Reading substitutions in a minibinder against an oxidoreductase

The target is the coenzyme F420-dependent NADP oxidoreductase from Galbibacter.

Target sequence: MKPKTITIIGEYENFPQILLEDLIAQDLQLLFISAGQQKDARFIEKFDELETLAELEFISCEKQACWEADVIILYNPSVIQSKILERIREVATQKTILIISTQSTTINFKALLPHSKVIEIQEKEIKEDTLNTYFSLGEKKVSTPLDSH

Starting minibinder sequence: SEEERHERRRENWKERVLEELEAQKRNADEVKSIEALEDMLRYSRSAEENFKRRYLEHPEFAEMLRDILRLRAEVIAALEKRLEEVKREARQ

The predicted pose of the binder on its target:
Amino acid sequence: MKPKTITIIGEYENFPQILLEDLIAQDLQLLFISAGQQKDARFIEKFDELETLAELEFISCEKQACWEADVIILYNPSVIQSKILERIREVATQKTILIISTQSTTINFKALLPHSKVIEIQEKEIKEDTLNTYFSLGEKKVSTPLDSH
Amino acid sequence: SEEERHERRRENWKERVLEELEAQKRNADEVKSIEALEDMLRYSRSAEENFKRRYLEHPEFAEMLRDILRLRAEVIAALEKRLEEVKREARQ
């Protein structure tokens, strides 16, 4: 079984911790857009004490990261809009795109990204059972907490 | 290497896309709603147009995109055939 690739676009330091922890616990390829070596390294330090099964990589090019993705997560896209969305649109065909908004928006993302399955949620709606929905988009790992020696 | 990881992820994505398209082709005969078939065709044709544009703009990925475009065309043909069948049955 080949791990799915999930690309996260947006300020990754603000990405919802509950989703991040659940994603890193899965057998996935997680791609983030590099914010510079120092910030990237500081972000990675958060995972030293966490159960991390996923492979994480920082990519400098959004277009490349999104082309390789099975799932694209757009975090708070109203802040990062026109140039990045145009680059993503060029390669976002036949993918699942999860849009996480922190505020209400009038942007019609389905019209902007017509070639993919677009799912829109508000950050305030995220809770633990929301992650079970994302697990069904990827291959689930049987998690067993029994061997915590 | 970094480039090998990029190439591998693109190939993995291509394989999943092709599997999904094969399933869409197989399942077209099971759809009974004219509205659903018209919606599926609209999205399929839009996706085909995007891949054709990428094929022209990115010759370095032509082989990968050619396989996707071939199978997408087969899916569109299957949906068109099914839509005509359902319309014909509805007129009876």
């Amino acid at each position: 079984m080949k791990p799915k690739t999930i690309t996260i676009i947006g300020e990754y330091e603000n990405f919802p911790q509950i989703l991040l922890e659940d994603l890193i616990a899965q057998d996935l390829q997680l791609l983030f857009i590099s914010a510079g070596q120092q910030k990237d390294a500081r972000f990675i330090e958060k995972f030293d004490e966490l159960e991390t099964l996923a492979e994480l990589e920082f990519i400098s090019c959004e277009k490349q990261a999104c082309w390789e993705a099975d799932v694209i997560i757009l975090y708070n896209p109203s802040v990062i809009q026109s140039k990045i969305l145009e680059r993503i649109r060029e390669v976002a065909t036949q993918k699942t795109i999860l849009i996480i908004s922190t505020q209400s928006t009038t942007i019609n993302f389905k019209a902007l990204l017509p070639h993919s399955k677009v799912i829109e949620i508000q950050e305030k709606e995220i809770k633990e059972d929301t992650l079970n929905t994302y697990f069904s988009l990827g291959e689930k790992k049987v998690s067993t907490p029994l061997d915590s020696h | 290497s970094e480039e090998e990881r990029h190439e591998r992820r693109r190939e993995n994505w291509k394989e999943r896309v092709l599997e999904e398209l094969e399933a869409q082709k197989r399942n077209a005969d099971e759809v009974k709603s004219i509205e659903a078939l018209e919606d599926m065709l609209r999205y399929s044709r839009s996706a085909e147009e995007n891949f054709k544009r990428r094929y022209l703009e990115h010759p370095e990925f032509a082989e990968m995109l050619r396989d996707i475009l071939r199978l997408r065309a087969e899916v569109i043909a299957a949906l068109e055939k099914r839509l005509e069948e359902v319309k014909r049955e509805a007129r009876q």

All structures and binding outcomes described here are computed predictions, and none comes from a measurement.

What does R9I+L65M do to the starting design? Arg9, in the binder's first helix, lies against the target's Thr5, Gln29 and Leu31 and forms salt bridges with Glu57 and Glu68, while the binder's Leu65, in the third helix, touches the target's Trp67. The variant scores below the starting design, which remains the incumbent. Ile9 keeps some packing but cannot form salt bridges, and Met65 finds no lasting partner. Either loss could be responsible.

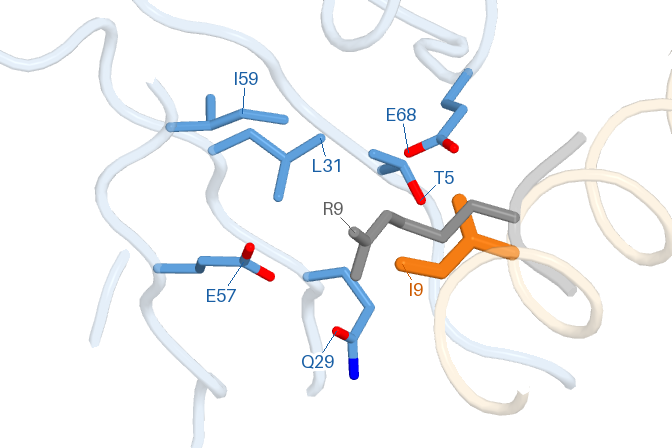
R9I is shown with the old side chain in gray, the new one in orange and target residues, including Gln29, Glu57 and Glu68, in blue. The close-ups each come from a single predicted structure, whose polar contacts are dashed; the description keeps to bonds found in a majority of the models.

How does N50S+R54E fare in the binder's second helix? Asn50 hydrogen-bonds to the target's Thr93 and touches His115. The binder's Arg54 rests on the target's Trp67 and Val91 and hydrogen-bonds to Thr93 and the Glu90 backbone. This variant scores above the incumbent, and both substitutions are carried forward. Ser50 keeps its predecessor's contacts and also nestles against the target's Thr93, while Glu54 retains only Val91 and the Thr93 bond. Shorter polar side chains may fit more comfortably here, though neither substitution can be credited alone.

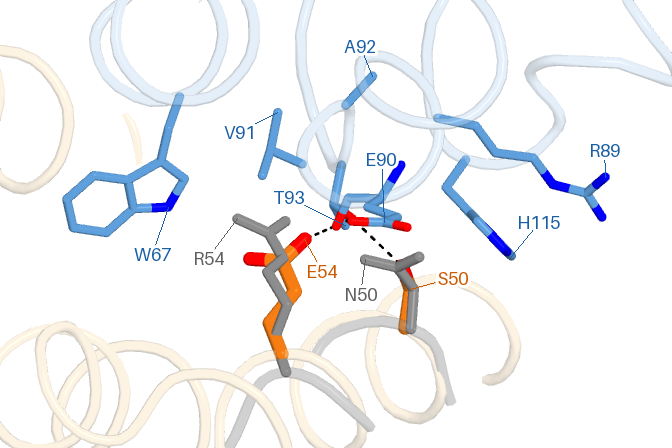
N50S+R54E is shown with the target's Trp67, Glu90, Val91, Thr93 and His115.

Nearby, the binder's Ser46 hydrogen-bonds to the target's His115, so what follows from S46Y? The variant scores below the incumbent. Tyr46 lies against the histidine and now bonds to it through the backbone. A bulky ring is probably a poor replacement for a small hydroxyl that could already reach its partner.

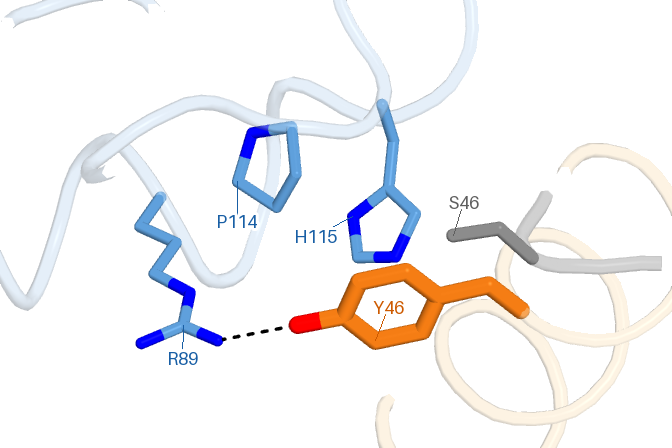
S46Y is shown beside the target's Arg89, Pro114 and His115.

What about N12T+E54V? The binder's Asn12 touches the target's Lys2, and the binder's Glu54 contacts the target's Val91 and hydrogen-bonds to Thr93. The pair scores below the incumbent. Thr12 still touches the lysine, but Val54 meets the target's Trp67 and Glu90 and has no polar group to offer Thr93. That missing bond may matter, as may placing two beta-branched residues, which helices tend to disfavor, in the binder.

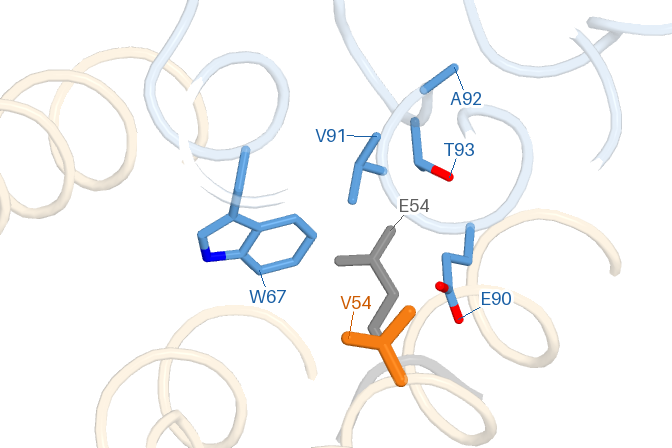
E54V is shown with the target's Trp67, Glu90, Val91 and Thr93.

What happens with R9G, at the binder arginine that spans the target's Thr5, Gln29 and Leu31 and pairs with Glu57 and Glu68? It scores far below the incumbent, and no reliable bound arrangement is predicted. Glycine removes both the charge and the packing that isoleucine partly preserved, and it can loosen a helix. Together, the two variants suggest that Arg9 is an anchor.

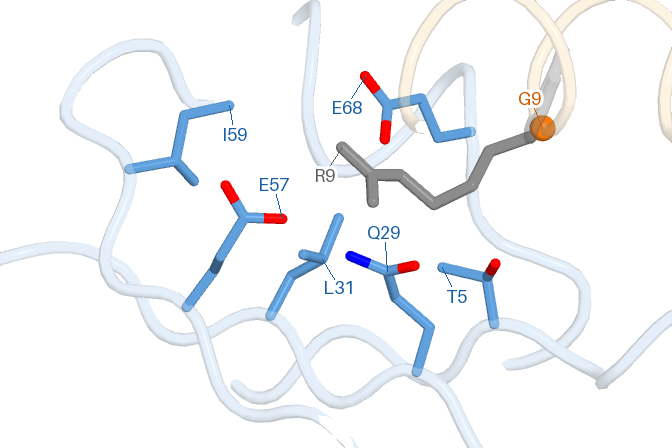
R9G is shown with the target's Thr5, Gln29, Leu31, Glu57 and Glu68.

Where does R16K+Y43T land? Arg16, in the binder's first helix, hydrogen-bonds to the backbone of the target's Lys2 and Pro3, touches Lys4 and forms a salt bridge with Asp70. The binder's Tyr43, in the second helix, leans on the target's His115 and bonds to its backbone. The variant scores far below the incumbent. Lys16 keeps the salt bridge but loses the backbone bonds, and Thr43 makes no consistent contact. Weakening two separate parts of the interface at once may explain the size of the drop.

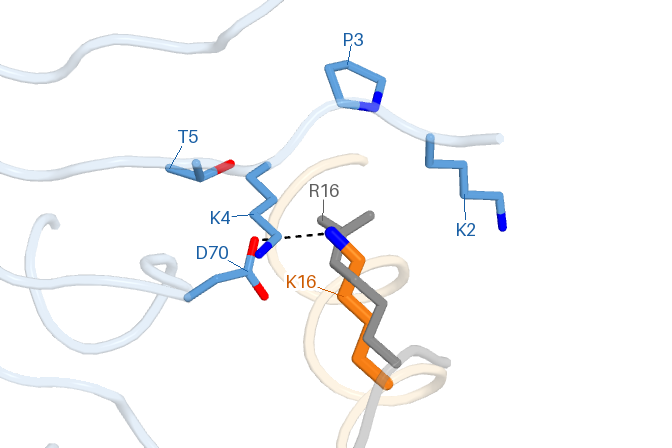
R16K is shown with the target's Lys2, Pro3, Lys4 and Asp70.

How does the first helix respond to H6V+N12E? The binder's His6 sits against the target's Gln64 and Glu68, hydrogen-bonding to the latter, and the binder's Asn12 touches the target's Lys2. This combination scores far below the incumbent and yields no dependable model of the complex. Valine cannot supply the histidine's hydrogen bond, which is a plausible cause, but the part played by Glu12 cannot be separated out.

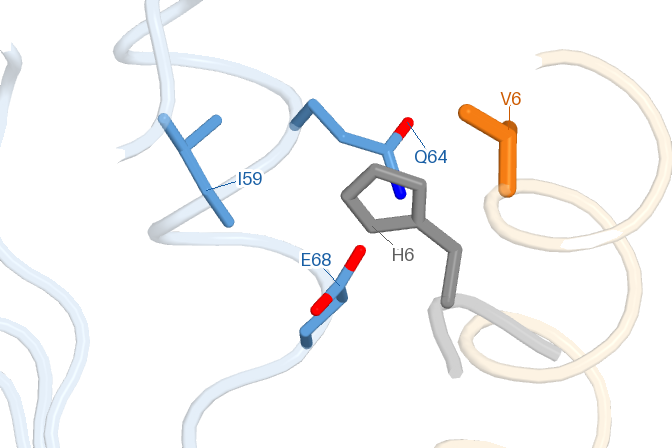
H6V is shown near the target's Ile59, Gln64 and Glu68.

The binder's Val17, in the first helix, only grazes the target's Gln94, so what comes of V17G? The variant scores far below the incumbent. Gly17 is just as marginal a contact, but the binder's Ser50 stops packing on the target's Thr93, and the binder's Glu54 loses its bond to that threonine and sits near the target's like-charged Glu90. Glycine may destabilize the helix or its packing within the binder, disturbing contacts some distance away.

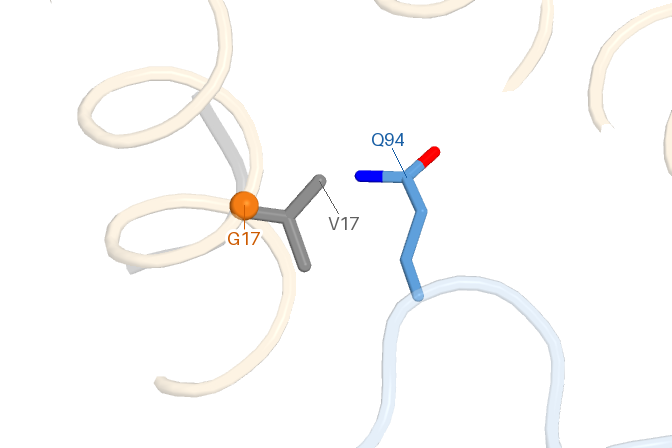
V17G is shown beside the target's Gln94.

What is the effect of S50T+F61V? The binder's Ser50 bonds to the target's Thr93 and packs against both it and His115, while Phe61, in the binder's third helix, touches the target's Trp67. The result scores below the incumbent. Thr50 bonds to the histidine instead and leaves the target's Thr93, which also loses its bond to the binder's Glu54. Val61 still reaches the tryptophan, with a smaller side chain. The cost could come from either site.

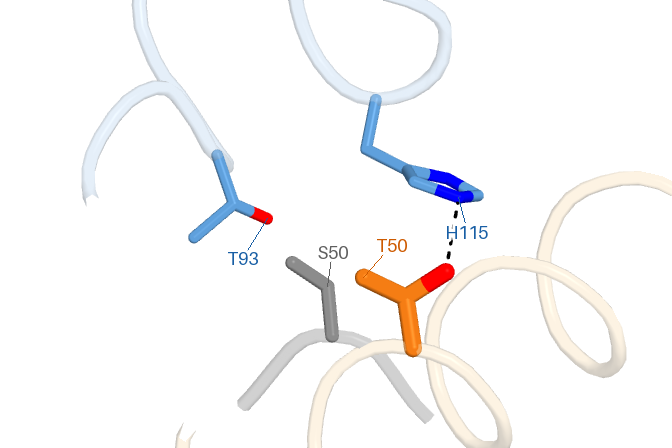
S50T is shown with the target's Thr93 and His115.

How does H6R compare, given that the binder's His6 touches the target's Gln64 and hydrogen-bonds to Glu68? It scores below the incumbent. Arg6 touches the same residues and forms a salt bridge with the glutamate, but the binder's Arg10 no longer packs against that residue. With the binder's Arg9 also paired there, another long, positive side chain may simply crowd the site.

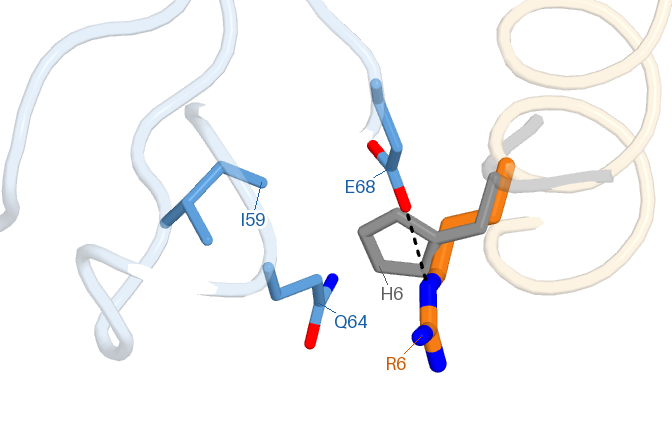
H6R is shown with the target's Ile59, Gln64 and Glu68.

What do the tyrosines of W13Y+E54Y bring? Trp13, in the binder's first helix, lies against the target's Trp67, Asp70 and Lys95, and the binder's Glu54 contacts the target's Val91 and bonds to Thr93. The variant scores below the incumbent. Tyr13 gains a bond to the backbone of the target's Thr93 but loses Asp70. Tyr54 rests on the target's Trp67 and Val91 without the Thr93 bond, which valine also lacked. That loss or the smaller ring at position 13 could account for the result.

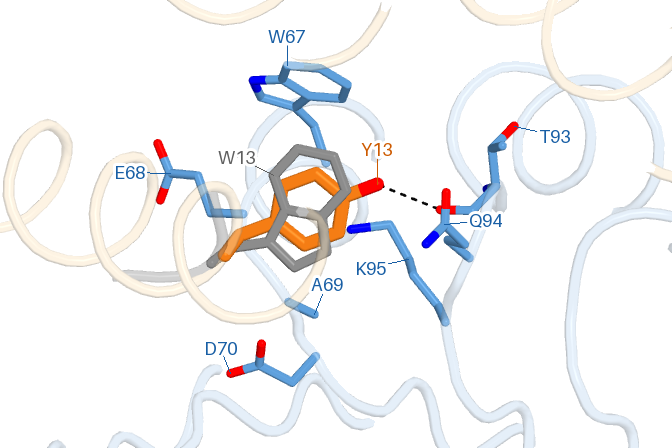
W13Y is shown with the target's Trp67, Asp70, Thr93 and Lys95.

What does R16A do, at the binder residue that holds the target's Asp70 and the backbone of Lys2 and Pro3? It scores below the incumbent. Ala16 only brushes the aspartate, with neither the salt bridge nor the backbone bonds. New hydrogen bonds from the binder's His6 to the target's Gln64, and from the binder's Arg53 to the target's His115, apparently do not compensate.

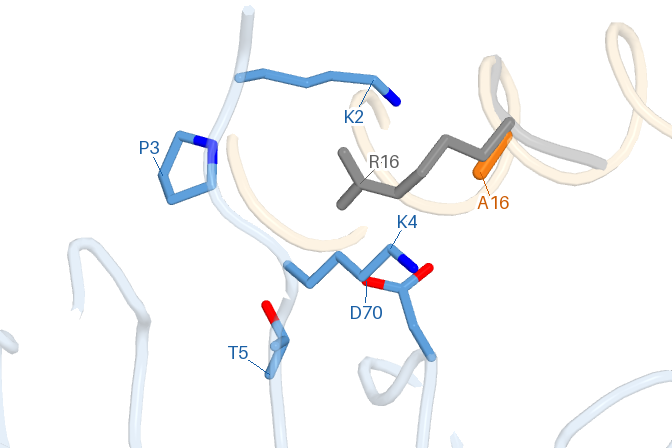
R16A is shown with the target's Lys2, Pro3, Lys4 and Asp70.

And R16K on its own, replacing the same arginine and its links to the target's Asp70, Lys2 and Pro3? This variant scores below the incumbent. Lys16 preserves the salt bridge but not the backbone bonds, so charge alone seems insufficient: arginine's broad guanidinium group can donate hydrogen bonds in more directions. The drop is smaller than with R16K+Y43T, which suggests that the binder's Tyr43 contributes as well.

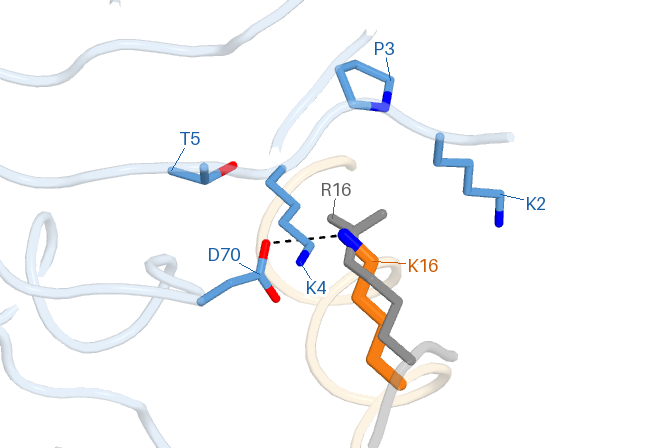
R16K is shown near the target's Lys2, Pro3, Lys4 and Asp70.

How does H6E play out where the binder's His6 meets the target's Gln64 and Glu68? It scores far below the incumbent, and the binder has no convincing predicted placement. A glutamate here would face the target's Glu68, probably replacing a hydrogen bond with repulsion. Across histidine, arginine, valine and glutamate, the pattern suggests a preference for a hydrogen-bond donor, ideally a compact one.

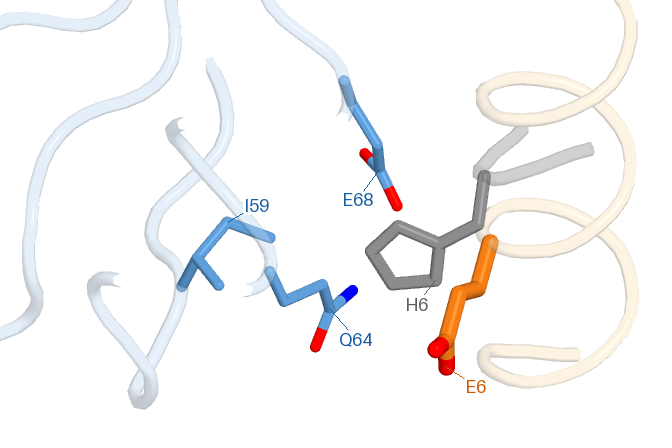
H6E is shown with the target's Ile59, Gln64 and Glu68.

One helical turn along, the binder's Arg10 lies on the target's Trp67 and forms a salt bridge with Glu68, so what does R10S do? The variant scores above the incumbent and takes its place, adding Ser10 to Ser50 and Glu54. The serine hydrogen-bonds to the tryptophan. Elsewhere, the binder's His6 reaches the target's Ile59, and the target's Lys63 gains a salt bridge with the binder's Glu60 and packing from Phe61. Removing a long side chain may let the helices settle closer, while the binder's His6 and Arg9 still satisfy the target's Glu68.

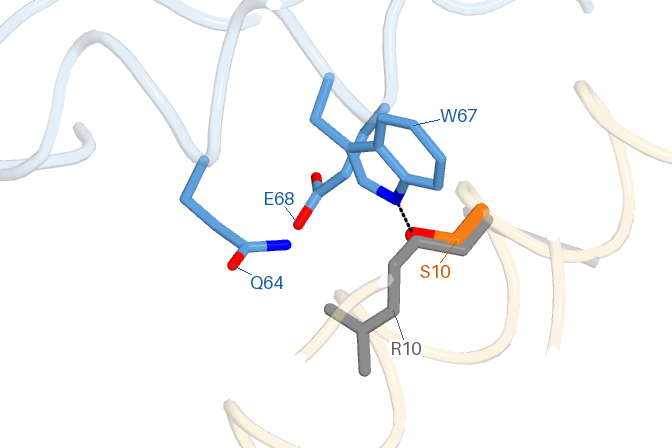
R10S is shown with the target's Gln64, Trp67 and Glu68.

What follows from R72K in the binder's third helix, where Arg72 hydrogen-bonds to the target's Gln94? It scores far below the new incumbent. Lys72 still bonds to the glutamine and also packs against it, so the local contacts do not explain the drop. However, the binder's Glu20 loses its own bond to the target's Gln94, and the binder's Ser10 and His6 release the target's Trp67 and Ile59. The arginine may help to hold a wider arrangement in place.

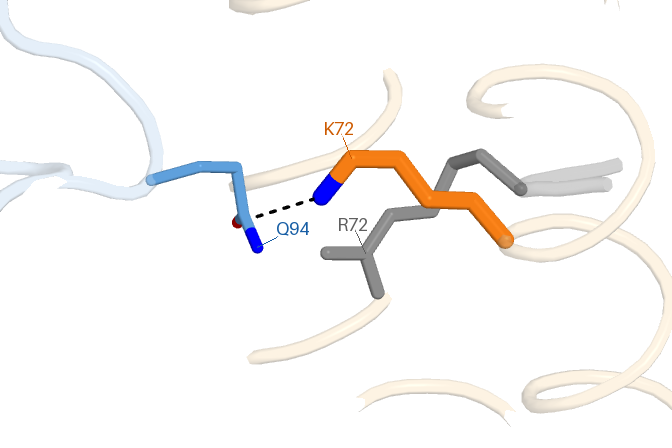
R72K is shown beside the target's Gln94.

How does S10G+F51L turn out? The binder's Ser10 bonds to the target's Trp67, and Phe51, in the binder's second helix, covers the target's Thr93 and Gln94. The variant scores far below the incumbent. Gly10 scarcely reaches the target, and Leu51 keeps only the threonine. The binder's Glu20 and His58 also lose their bonds to the target's Gln94 and Lys63, respectively. A missing hydroxyl, a more flexible helix and the loss of an aromatic ring could each contribute.

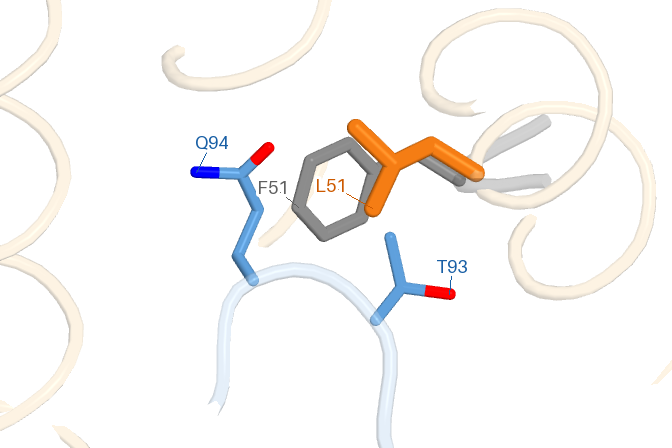
F51L is shown with the target's Thr93 and Gln94.

The best design overall carries R10S+N50S+R54E. It scores above the starting design, and its interface is predicted with confidence.

Final minibinder sequence: SEEERHERRSENWKERVLEELEAQKRNADEVKSIEALEDMLRYSRSAEESFKREYLEHPEFAEMLRDILRLRAEVIAALEKRLEEVKREARQ

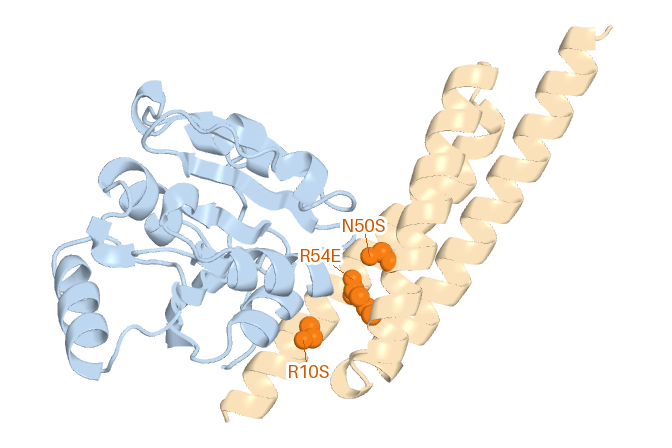
The whole final complex is shown with the target in pale blue, the binder in pale orange and the side chains that differ from the start as orange spheres.

For this target, the predictions favor a first helix that meets acidic residues with well-placed donors. The binder needs arginine at position 9 for the target's Glu57 and Glu68, histidine at 6 for Glu68, and arginine at 16 for Asp70 and the nearby backbone. At binder position 10, a small serine that bonds to the target's Trp67 is preferred to another arginine. The binder's Trp13, Phe61, Met64 and Leu65 also pack around that tryptophan, although none was tested alone.

Around the target's Thr93, Gln94 and His115, the predictions favor serine at binder position 46 and arginine at 72, with valine retained at 17. Variants that changed several residues point, less firmly, to serine at 50, a hydrogen-bonding glutamate at 54, and the aromatic Tyr43 and Phe51. They count against glycine in the first helix, negative charge at position 6, a bulky ring at 46, and lysine in place of arginine at 16 or 72, even when the salt bridge or hydrogen bond appears to survive.